Client: The target is a YafQ family toxin from a type II toxin-antitoxin system in Actinomycetota.

Target sequence: MLRVAYTAKFQRDVKRLKKKHYDLGPLEALIDLVAQNTPEALEELRRRHNMHDLKGEWSGSRECHVANAGDWLVIWRDEDTFVIFQRTGSHDDLFR

Starting nanobody: EVQLVESGGGLVQAGGSLRLSCVASGIDISFNSLAWYRQPPGNERDWVATIFLRSTTYADSVKGRFTVSRDNAKNTLYLQMNSLEPEDTATYYCWDNLNEIWGQGTLVTVSS

Co-folded model of the target and the binder:
């Protein structure tokens, strides 16, 4: 299991979603899945969460969907020994 | 005034247990990423554990022996330390990652 870090912006995104009455349970489960970093966890992220690499200004970061449906994304960067969660929210919040 | 105050440190024999507390005042630490660090005598400050929401991670050296938790109603972070070893001797600090605030530290001494 990798060490996990959270940017200030990610933490503020989570507080915003909480104010909007989002159920944070699915986000917590996704965080734990990303942190596992096992072949099985990565396959689950690809298959059920549409995980893929980002490009351009986000090069080096990955994105996935928190739930099977809906417009709730998470962006993180993989470092050698840890993961840093960068943003979470809708496509409009993250990419406008 | 904004501060984090650790307590619960002291002298304990190897194999013993301690519970550290970190109480925040002047800020609300609910939903912040919080961590425990420790600084052994004459050494640099090392990461121990992080909690965000219900997600926890631990340094390999403490995994299975230490448990980080939080009580948002009390604005308090905890570290339960079991099966203590002399190598766990350090000043323990809490850290609020969002606001970039350190506590003042509490000394833990584990005698053999």
């Amino acid at each position: 299991m990798l060490r996990v870090a959270y940017t200030a912006k990610f933490q503020r995104d989570v507080k915003r979603l909480k104010k909007k009455h989002y159920d944070l349970g699915p986000l917590e489960a996704l965080i734990d899945l990303v942190a596992q970093n096992t072949p099985e966890a990565l396959e689950e992220l690809r298959r059920r969460h549409n995980m893929h690499d980002l490009k351009g200004e986000w090069s080096g970061s990955r994105e996935c969907h928190v739930a099977n449906a809906g417009d709730w994304l998470v962006i993180w960067r993989d470092e050698d020994t840890f993961v840093i969660f960068q943003r979470t929210g809708s496509h409009d919040d993250l990419f406008r | 005034e904004v501060q984090l105050v650790e307590s619960g440190g002291g002298l304990v024999q190897a194999g013993g247990s301690l519970r550290l507390s970190c109480v925040a005042s002047g800020i609300d630490i609910s939903f912040n990423s919080l961590a425990w660090y420790r600084q052994p005598p004459g050494n640099e400050r090392d990461w121990v554990a992080t909690i965000f929401l219900r997600s926890t991670t631990y340094a390999d050296s403490v995994k299975g022996r230490f448990t980080v938790s939080r009580d948002n109603a009390k604005n308090t972070l905890y570290l339960q330390m079991n099966s203590l070893e002399p190598e766990d001797t350090a000043t323990y600090y809490c850290w609020d990652n969002l606001n970039e605030i350190w506590g003042q530290g509490t000394l833990v001494t584990v005698s053999s």

Consultant: All the structures and binding outcomes here are computed, not measured.

Client: Numbering the nanobody straight along its chain, the first trial pairs F52M with R54K in CDR2. How does it fare?

Consultant: The pair is predicted to be tolerated, with no gain, so the starting design stays as the template, the best so far. F52 lies against target Y6, F10, Q11, V14 and I31, and the long, flexible methionine reaches all but I31. K54 still rests on target E28, without arginine's salt bridge.

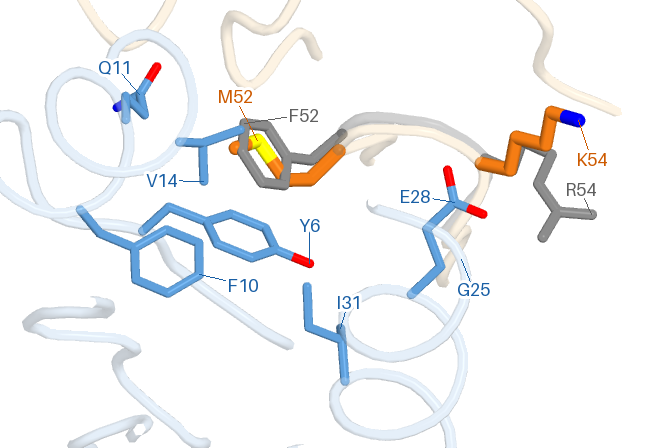
F52M and R54K near target Y6, F10, V14 and E28, with old side chains gray, new ones orange and target residues blue. Each close-up shows one of several predicted models, with close polar atoms joined by dashes; a bond that most other predictions lack is treated as absent in the text.

Client: What about F52L alone?

Consultant: It comes out far behind in the prediction. Leucine keeps target Y6 and F10 but loses Q11, V14 and I31. This largely hydrophobic patch seems to need reach as well as a nonpolar side chain.

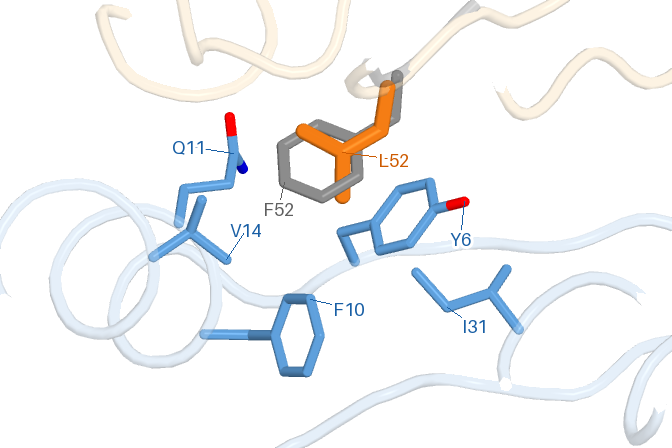
F52L beside target Y6, F10, Q11, V14 and I31.

Client: And S30V with S33E, in CDR1?

Consultant: That is a poorer predicted binder. V30 gains a backbone hydrogen bond to target K15, and E33 keeps serine's contacts with target Y6 and Q11. But the binder's F31, W47 and F52 each lose a contact, which may outweigh the gain.

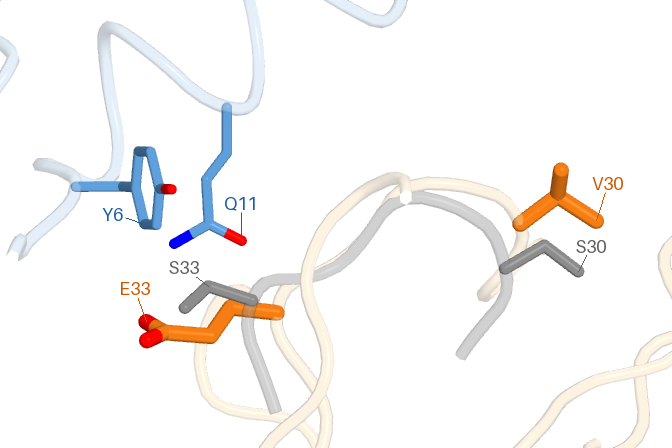
S33E and S30V, with target Y6 and Q11.

Client: Next, F52G with R54I?

Consultant: It scores far below the template in the prediction, and the nanobody finds no reliable placement. Glycine removes the ring from the hydrophobic patch, and isoleucine cannot pair with the charge of target E28. Either could contribute.

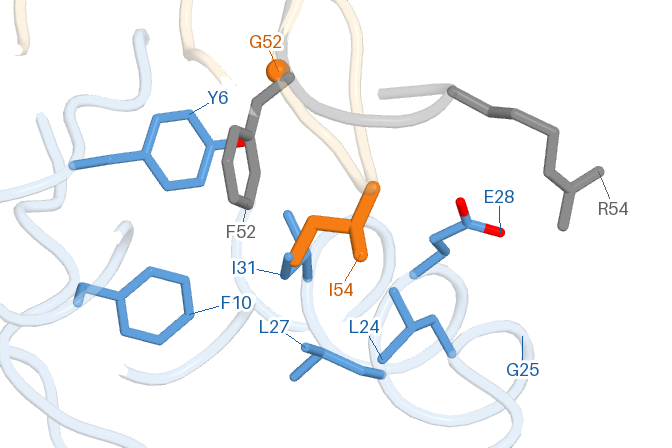
R54I and F52G laid onto the earlier pose, near target Y6, F10, E28 and I31.

Client: How does F31Y in CDR1 do with N97H in CDR3?

Consultant: Together they are predicted to be severely damaging. Tyrosine stays on target K18 but loses K15, while histidine keeps the hydrogen bond to the backbone of target Y6. So small a change in contacts does not explain the drop.

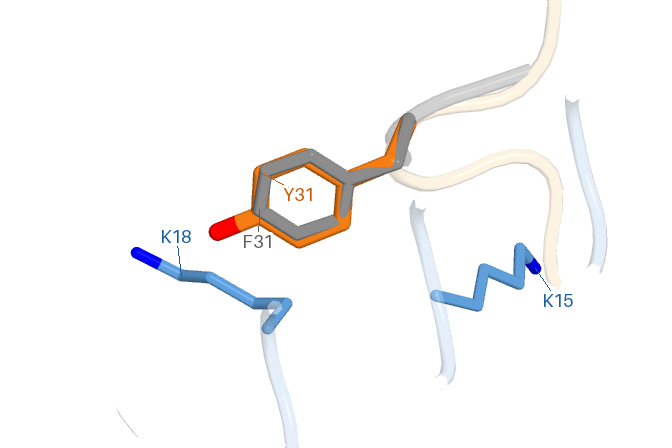
F31Y beside target K15 and K18.

Client: What does S55R do in CDR2?

Consultant: It comes out ahead in the prediction and becomes the template. Serine hydrogen-bonds to target D32, whereas arginine forms a salt bridge with it and also lies against target V4 and I31. A long chain with a positive tip suits hydrophobic residues beside an acid, apparently enough to offset contacts lost at the binder's F31, S33 and F52.

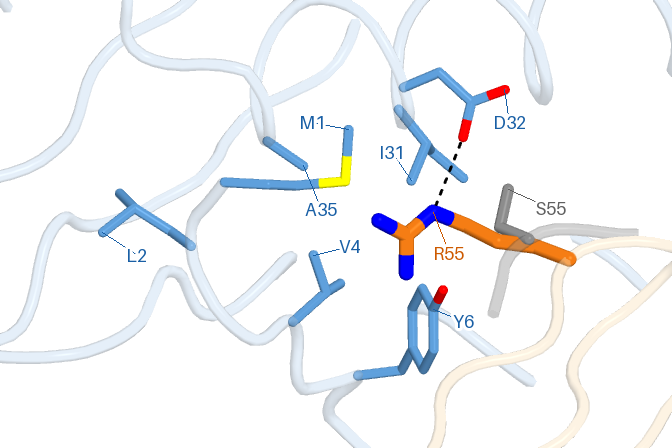
S55R among target V4, I31 and D32.

Client: And R54K alone, on that template?

Consultant: It scores level in the prediction and is not kept. Lysine stays against target E28 without the salt bridge, which suggests that the bridge adds little.

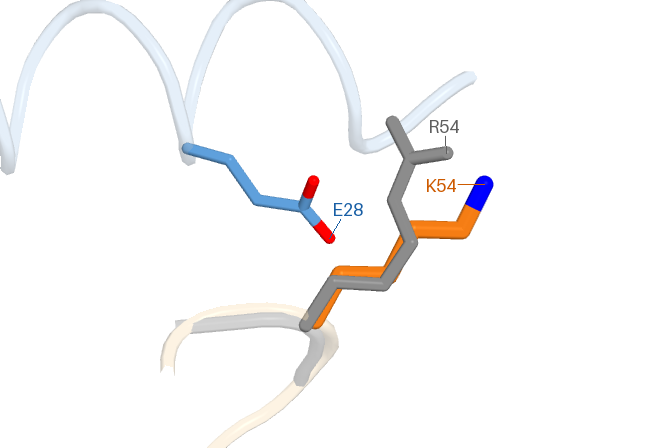
R54K next to target E28.

Client: What happens with T57E in CDR2 and N99H in CDR3?

Consultant: The pair is predicted to be advantageous, and both swaps join the template. T57 has no stable contact by this stage, but the longer glutamate lies along target R3 and V4 and hydrogen-bonds to the backbone of V4. Strand edges offer such backbone partners, and the nearby arginine may welcome an acid. Position 99 makes no lasting contact either way, so E57 is the likelier contributor, though the swaps are not separated.

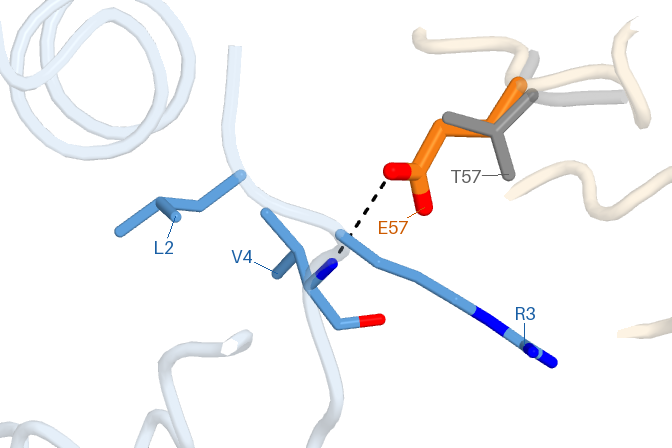
T57E alongside target L2, R3 and V4.

Client: Then E57H?

Consultant: That falls far behind in the prediction. Histidine only grazes target R3 and loses both the packing and the hydrogen bond at V4. The binder's W47 also leaves R3, and its R54 loses a backbone hydrogen bond to target E28. Glutamate's flexible reach and charge seem a much better match for this strand.

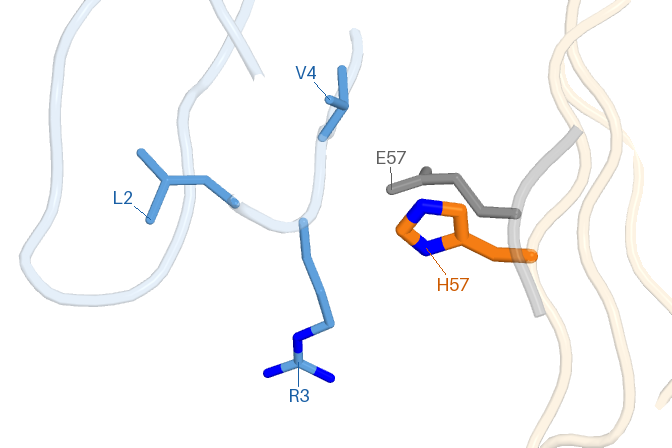
E57H alongside target L2, R3 and V4.

Client: How about R54E with L98V in CDR3?

Consultant: It is a much poorer predicted binder. E54 puts an acid against target E28 and loses the backbone hydrogen bond to it. The shorter V98 keeps target Q11 but no longer reaches A8. Charge repulsion and lost packing are both plausible causes.

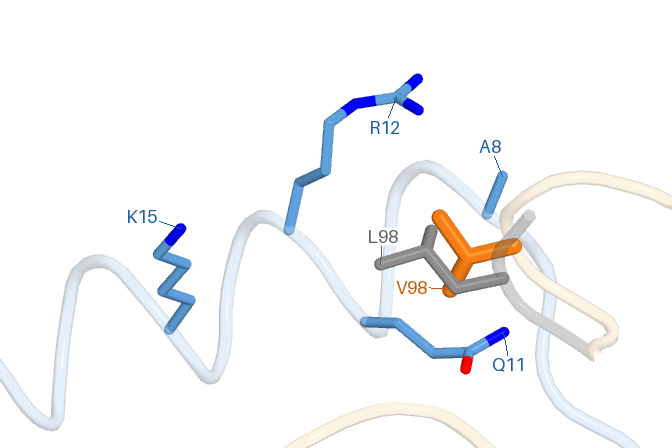
L98V near target A8, Q11, R12 and K15.

Client: What does F52L do on the present template?

Consultant: Again it is predicted to be heavily damaging. Phenylalanine here covers target Y6, F10 and V14, and leucine holds only Y6. The changes at 55 and 57 do not appear to make up for a poorly filled patch.

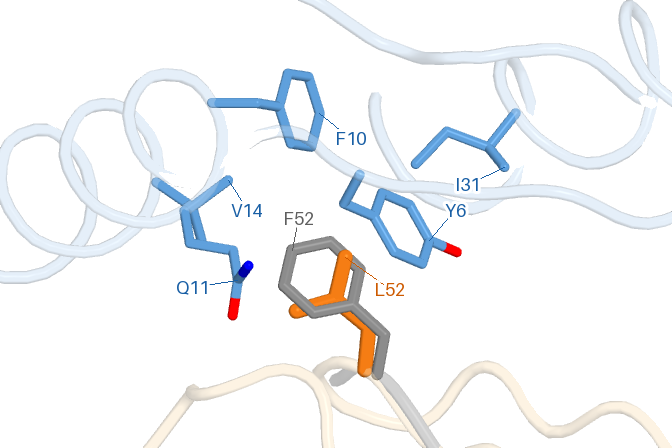
F52L facing target Y6, F10 and V14.

Client: And F31L with L53N in CDR2?

Consultant: That pair scores far below the template in the prediction. L31 keeps target K18 and adds K15. N53 trades leucine's packing on target V14, L24 and E28 for a hydrogen bond to E28. I suspect the lost hydrophobic cover, but neither swap is tested alone.

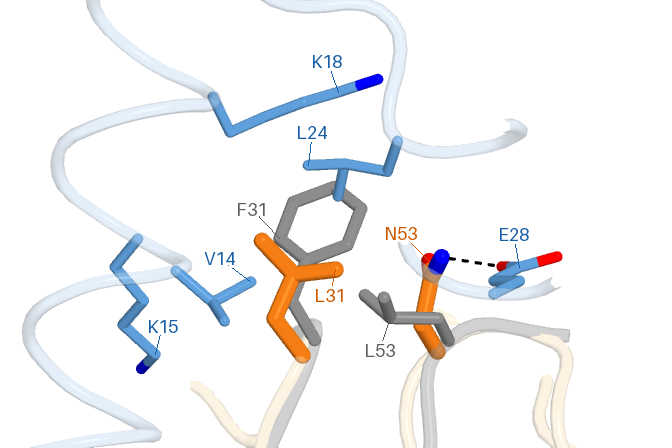
L53N and F31L near target V14, K15, K18, L24 and E28.

Client: What about N32S in CDR1 with R54K?

Consultant: This is a better predicted binder, and it becomes the template. Serine gives up asparagine's hydrogen bond to target K15 and just brushes Q11, while K54 keeps the backbone hydrogen bond to target E28 but no longer packs against it. Elsewhere, the binder's S33 gains target Y6, its F52 gains Q11, and its L98 backbone hydrogen-bonds to Q11. A smaller residue at 32 may let these neighbours settle, although R54K, neutral on an earlier template, could share the credit.

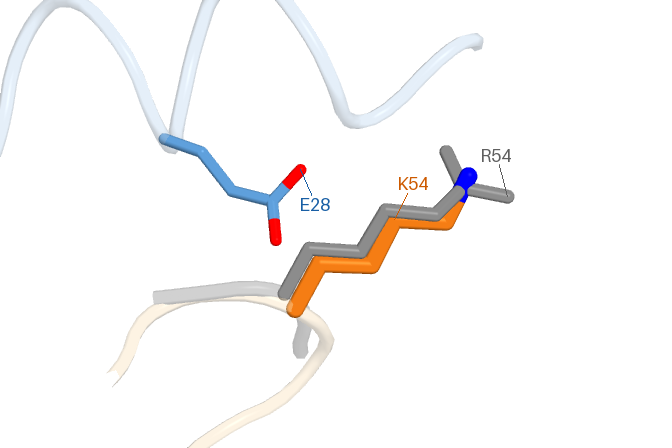
R54K beside target E28.

Client: Staying at that position, S32Y?

Consultant: It comes out behind in the prediction. Tyrosine hydrogen-bonds to target K15, but the binder's N97 shifts from the backbone of target Y6 to Q11, and L98 loses its backbone bond to Q11. The bulky ring may be displacing CDR3.

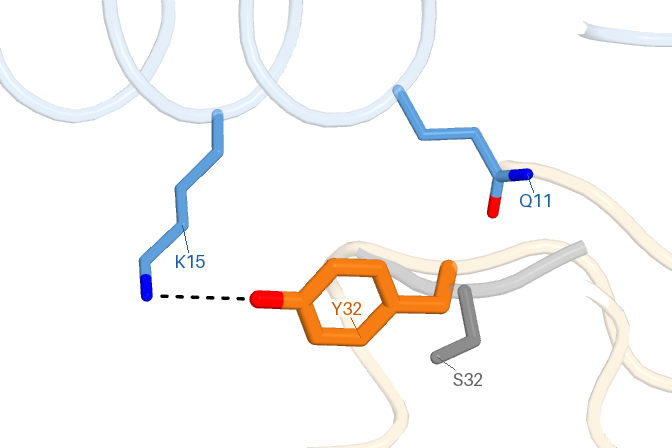
S32Y with target Q11 and K15.

Client: And S32D?

Consultant: Aspartate also scores below the template in the prediction. It forms a salt bridge with target K15, yet the binder's S33, F52 and E57 lose packing on target Y6, Q11 and V4, respectively. Bonding to K15 from here seems to cost more elsewhere than it returns.

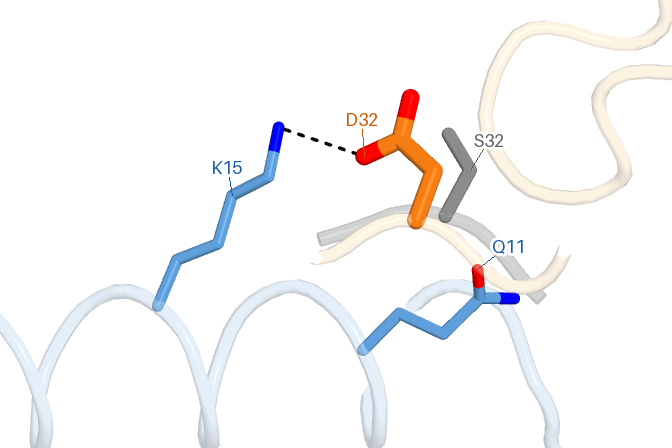
S32D with target Q11 and K15.

Client: How does F31H fare?

Consultant: It is predicted to be tolerated, and the template stays unchanged. Histidine loses target V14 but still lies against K15 and K18. A smaller, more polar ring appears adequate along those lysine chains.

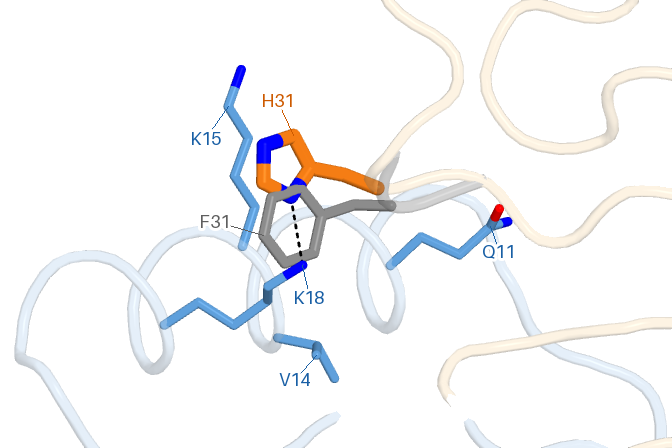
F31H near target V14, K15 and K18.

Client: What about R55K with E100A in CDR3?

Consultant: The result is a poorer predicted binder. Lysine keeps the salt bridge to target D32 and the contact with I31, but loses V4. Position 100 has no stable contact before or after. Arginine's broader tip may matter beyond its charge, though an indirect effect of E100A is possible.

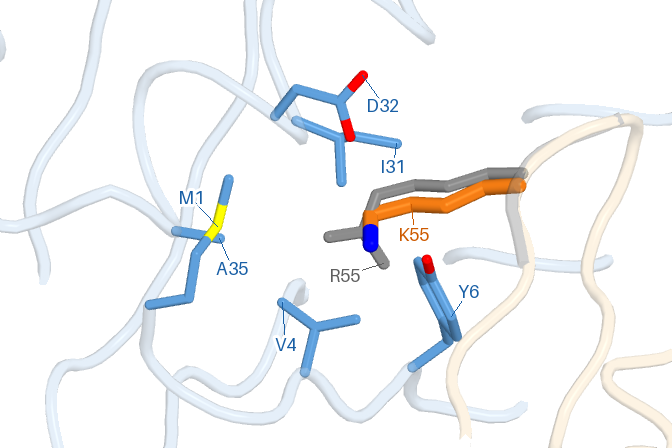
R55K among target V4, I31 and D32.

Client: And F31I with F52N?

Consultant: They come out far behind in the prediction, with no dependable binding arrangement. Both rings go at once, one from target V14, K15 and K18, the other from Y6, F10, Q11 and V14. A short, polar residue at 52 is a likely problem, given how leucine fares there, but I31 in the binder may add to it.

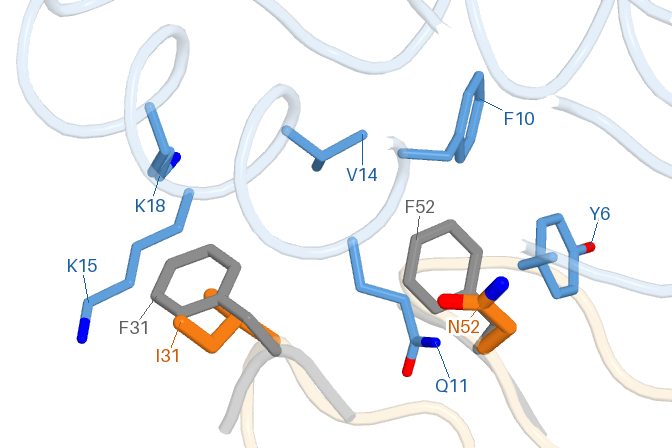
F52N and F31I laid onto the earlier pose, near target Y6, F10, V14, K15 and K18.

Client: What happens with K54R and R55S?

Consultant: Restoring those starting residues is predicted to be damaging. R54 gains a salt bridge to target E28, but S55 loses the one to D32, along with firm packing on V4 and I31. Since arginine and lysine look interchangeable at 54, the loss probably comes from 55.

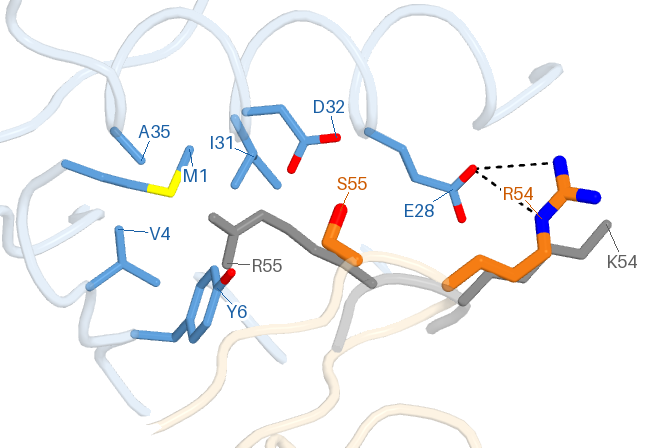
R55S and K54R near target V4, E28, I31 and D32.

Client: Which design is best overall?

Consultant: The one carrying N32S, R54K, S55R, T57E and N99H. It is a far better predicted binder than the start, and its interface is modelled with confidence.

Final nanobody: EVQLVESGGGLVQAGGSLRLSCVASGIDISFSSLAWYRQPPGNERDWVATIFLKRTEYADSVKGRFTVSRDNAKNTLYLQMNSLEPEDTATYYCWDNLHEIWGQGTLVTVSS

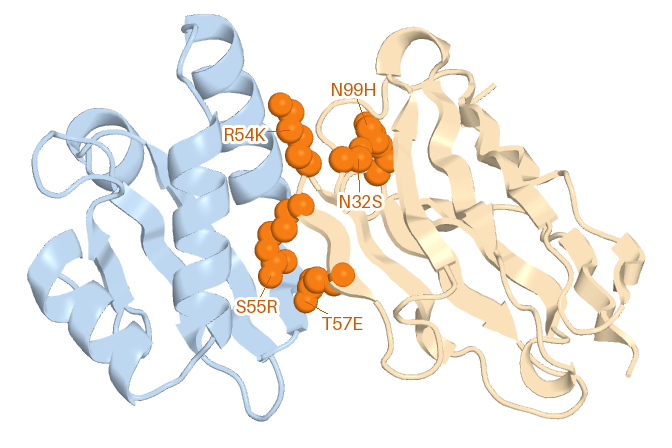
The whole final complex, with the target pale blue, the binder pale orange and the side chains that differ from the start as orange spheres.

Client: So what does this target want from a binder?

Consultant: The predictions favor an interface built around CDR2. Position 52 needs a large hydrophobic side chain over target Y6, F10 and V14, with phenylalanine kept and methionine tolerated. Leucine at 53 covers target V14 and L24. Arginine at 55 combines packing on target V4 and I31 with a salt bridge to D32, and glutamate at 57 bonds to the backbone of target V4. Either lysine or arginine serves at 54.

Around that core, they favor phenylalanine or histidine at 31 against target K15 and K18, and a small serine at 32. The best design also keeps the binder's S33, N97 and L98 around target Y6, A8 and Q11, and framework W47 on target R3.

They disfavor leucine at 52, histidine at 57, and tyrosine or aspartate at 32. On the weaker evidence of paired swaps, they also argue against glycine or asparagine at 52, a polar residue at 53, an acid at 54, and shorter side chains at 55 or 98. An extra hydrogen bond or salt bridge is not favored when it costs the surrounding contacts.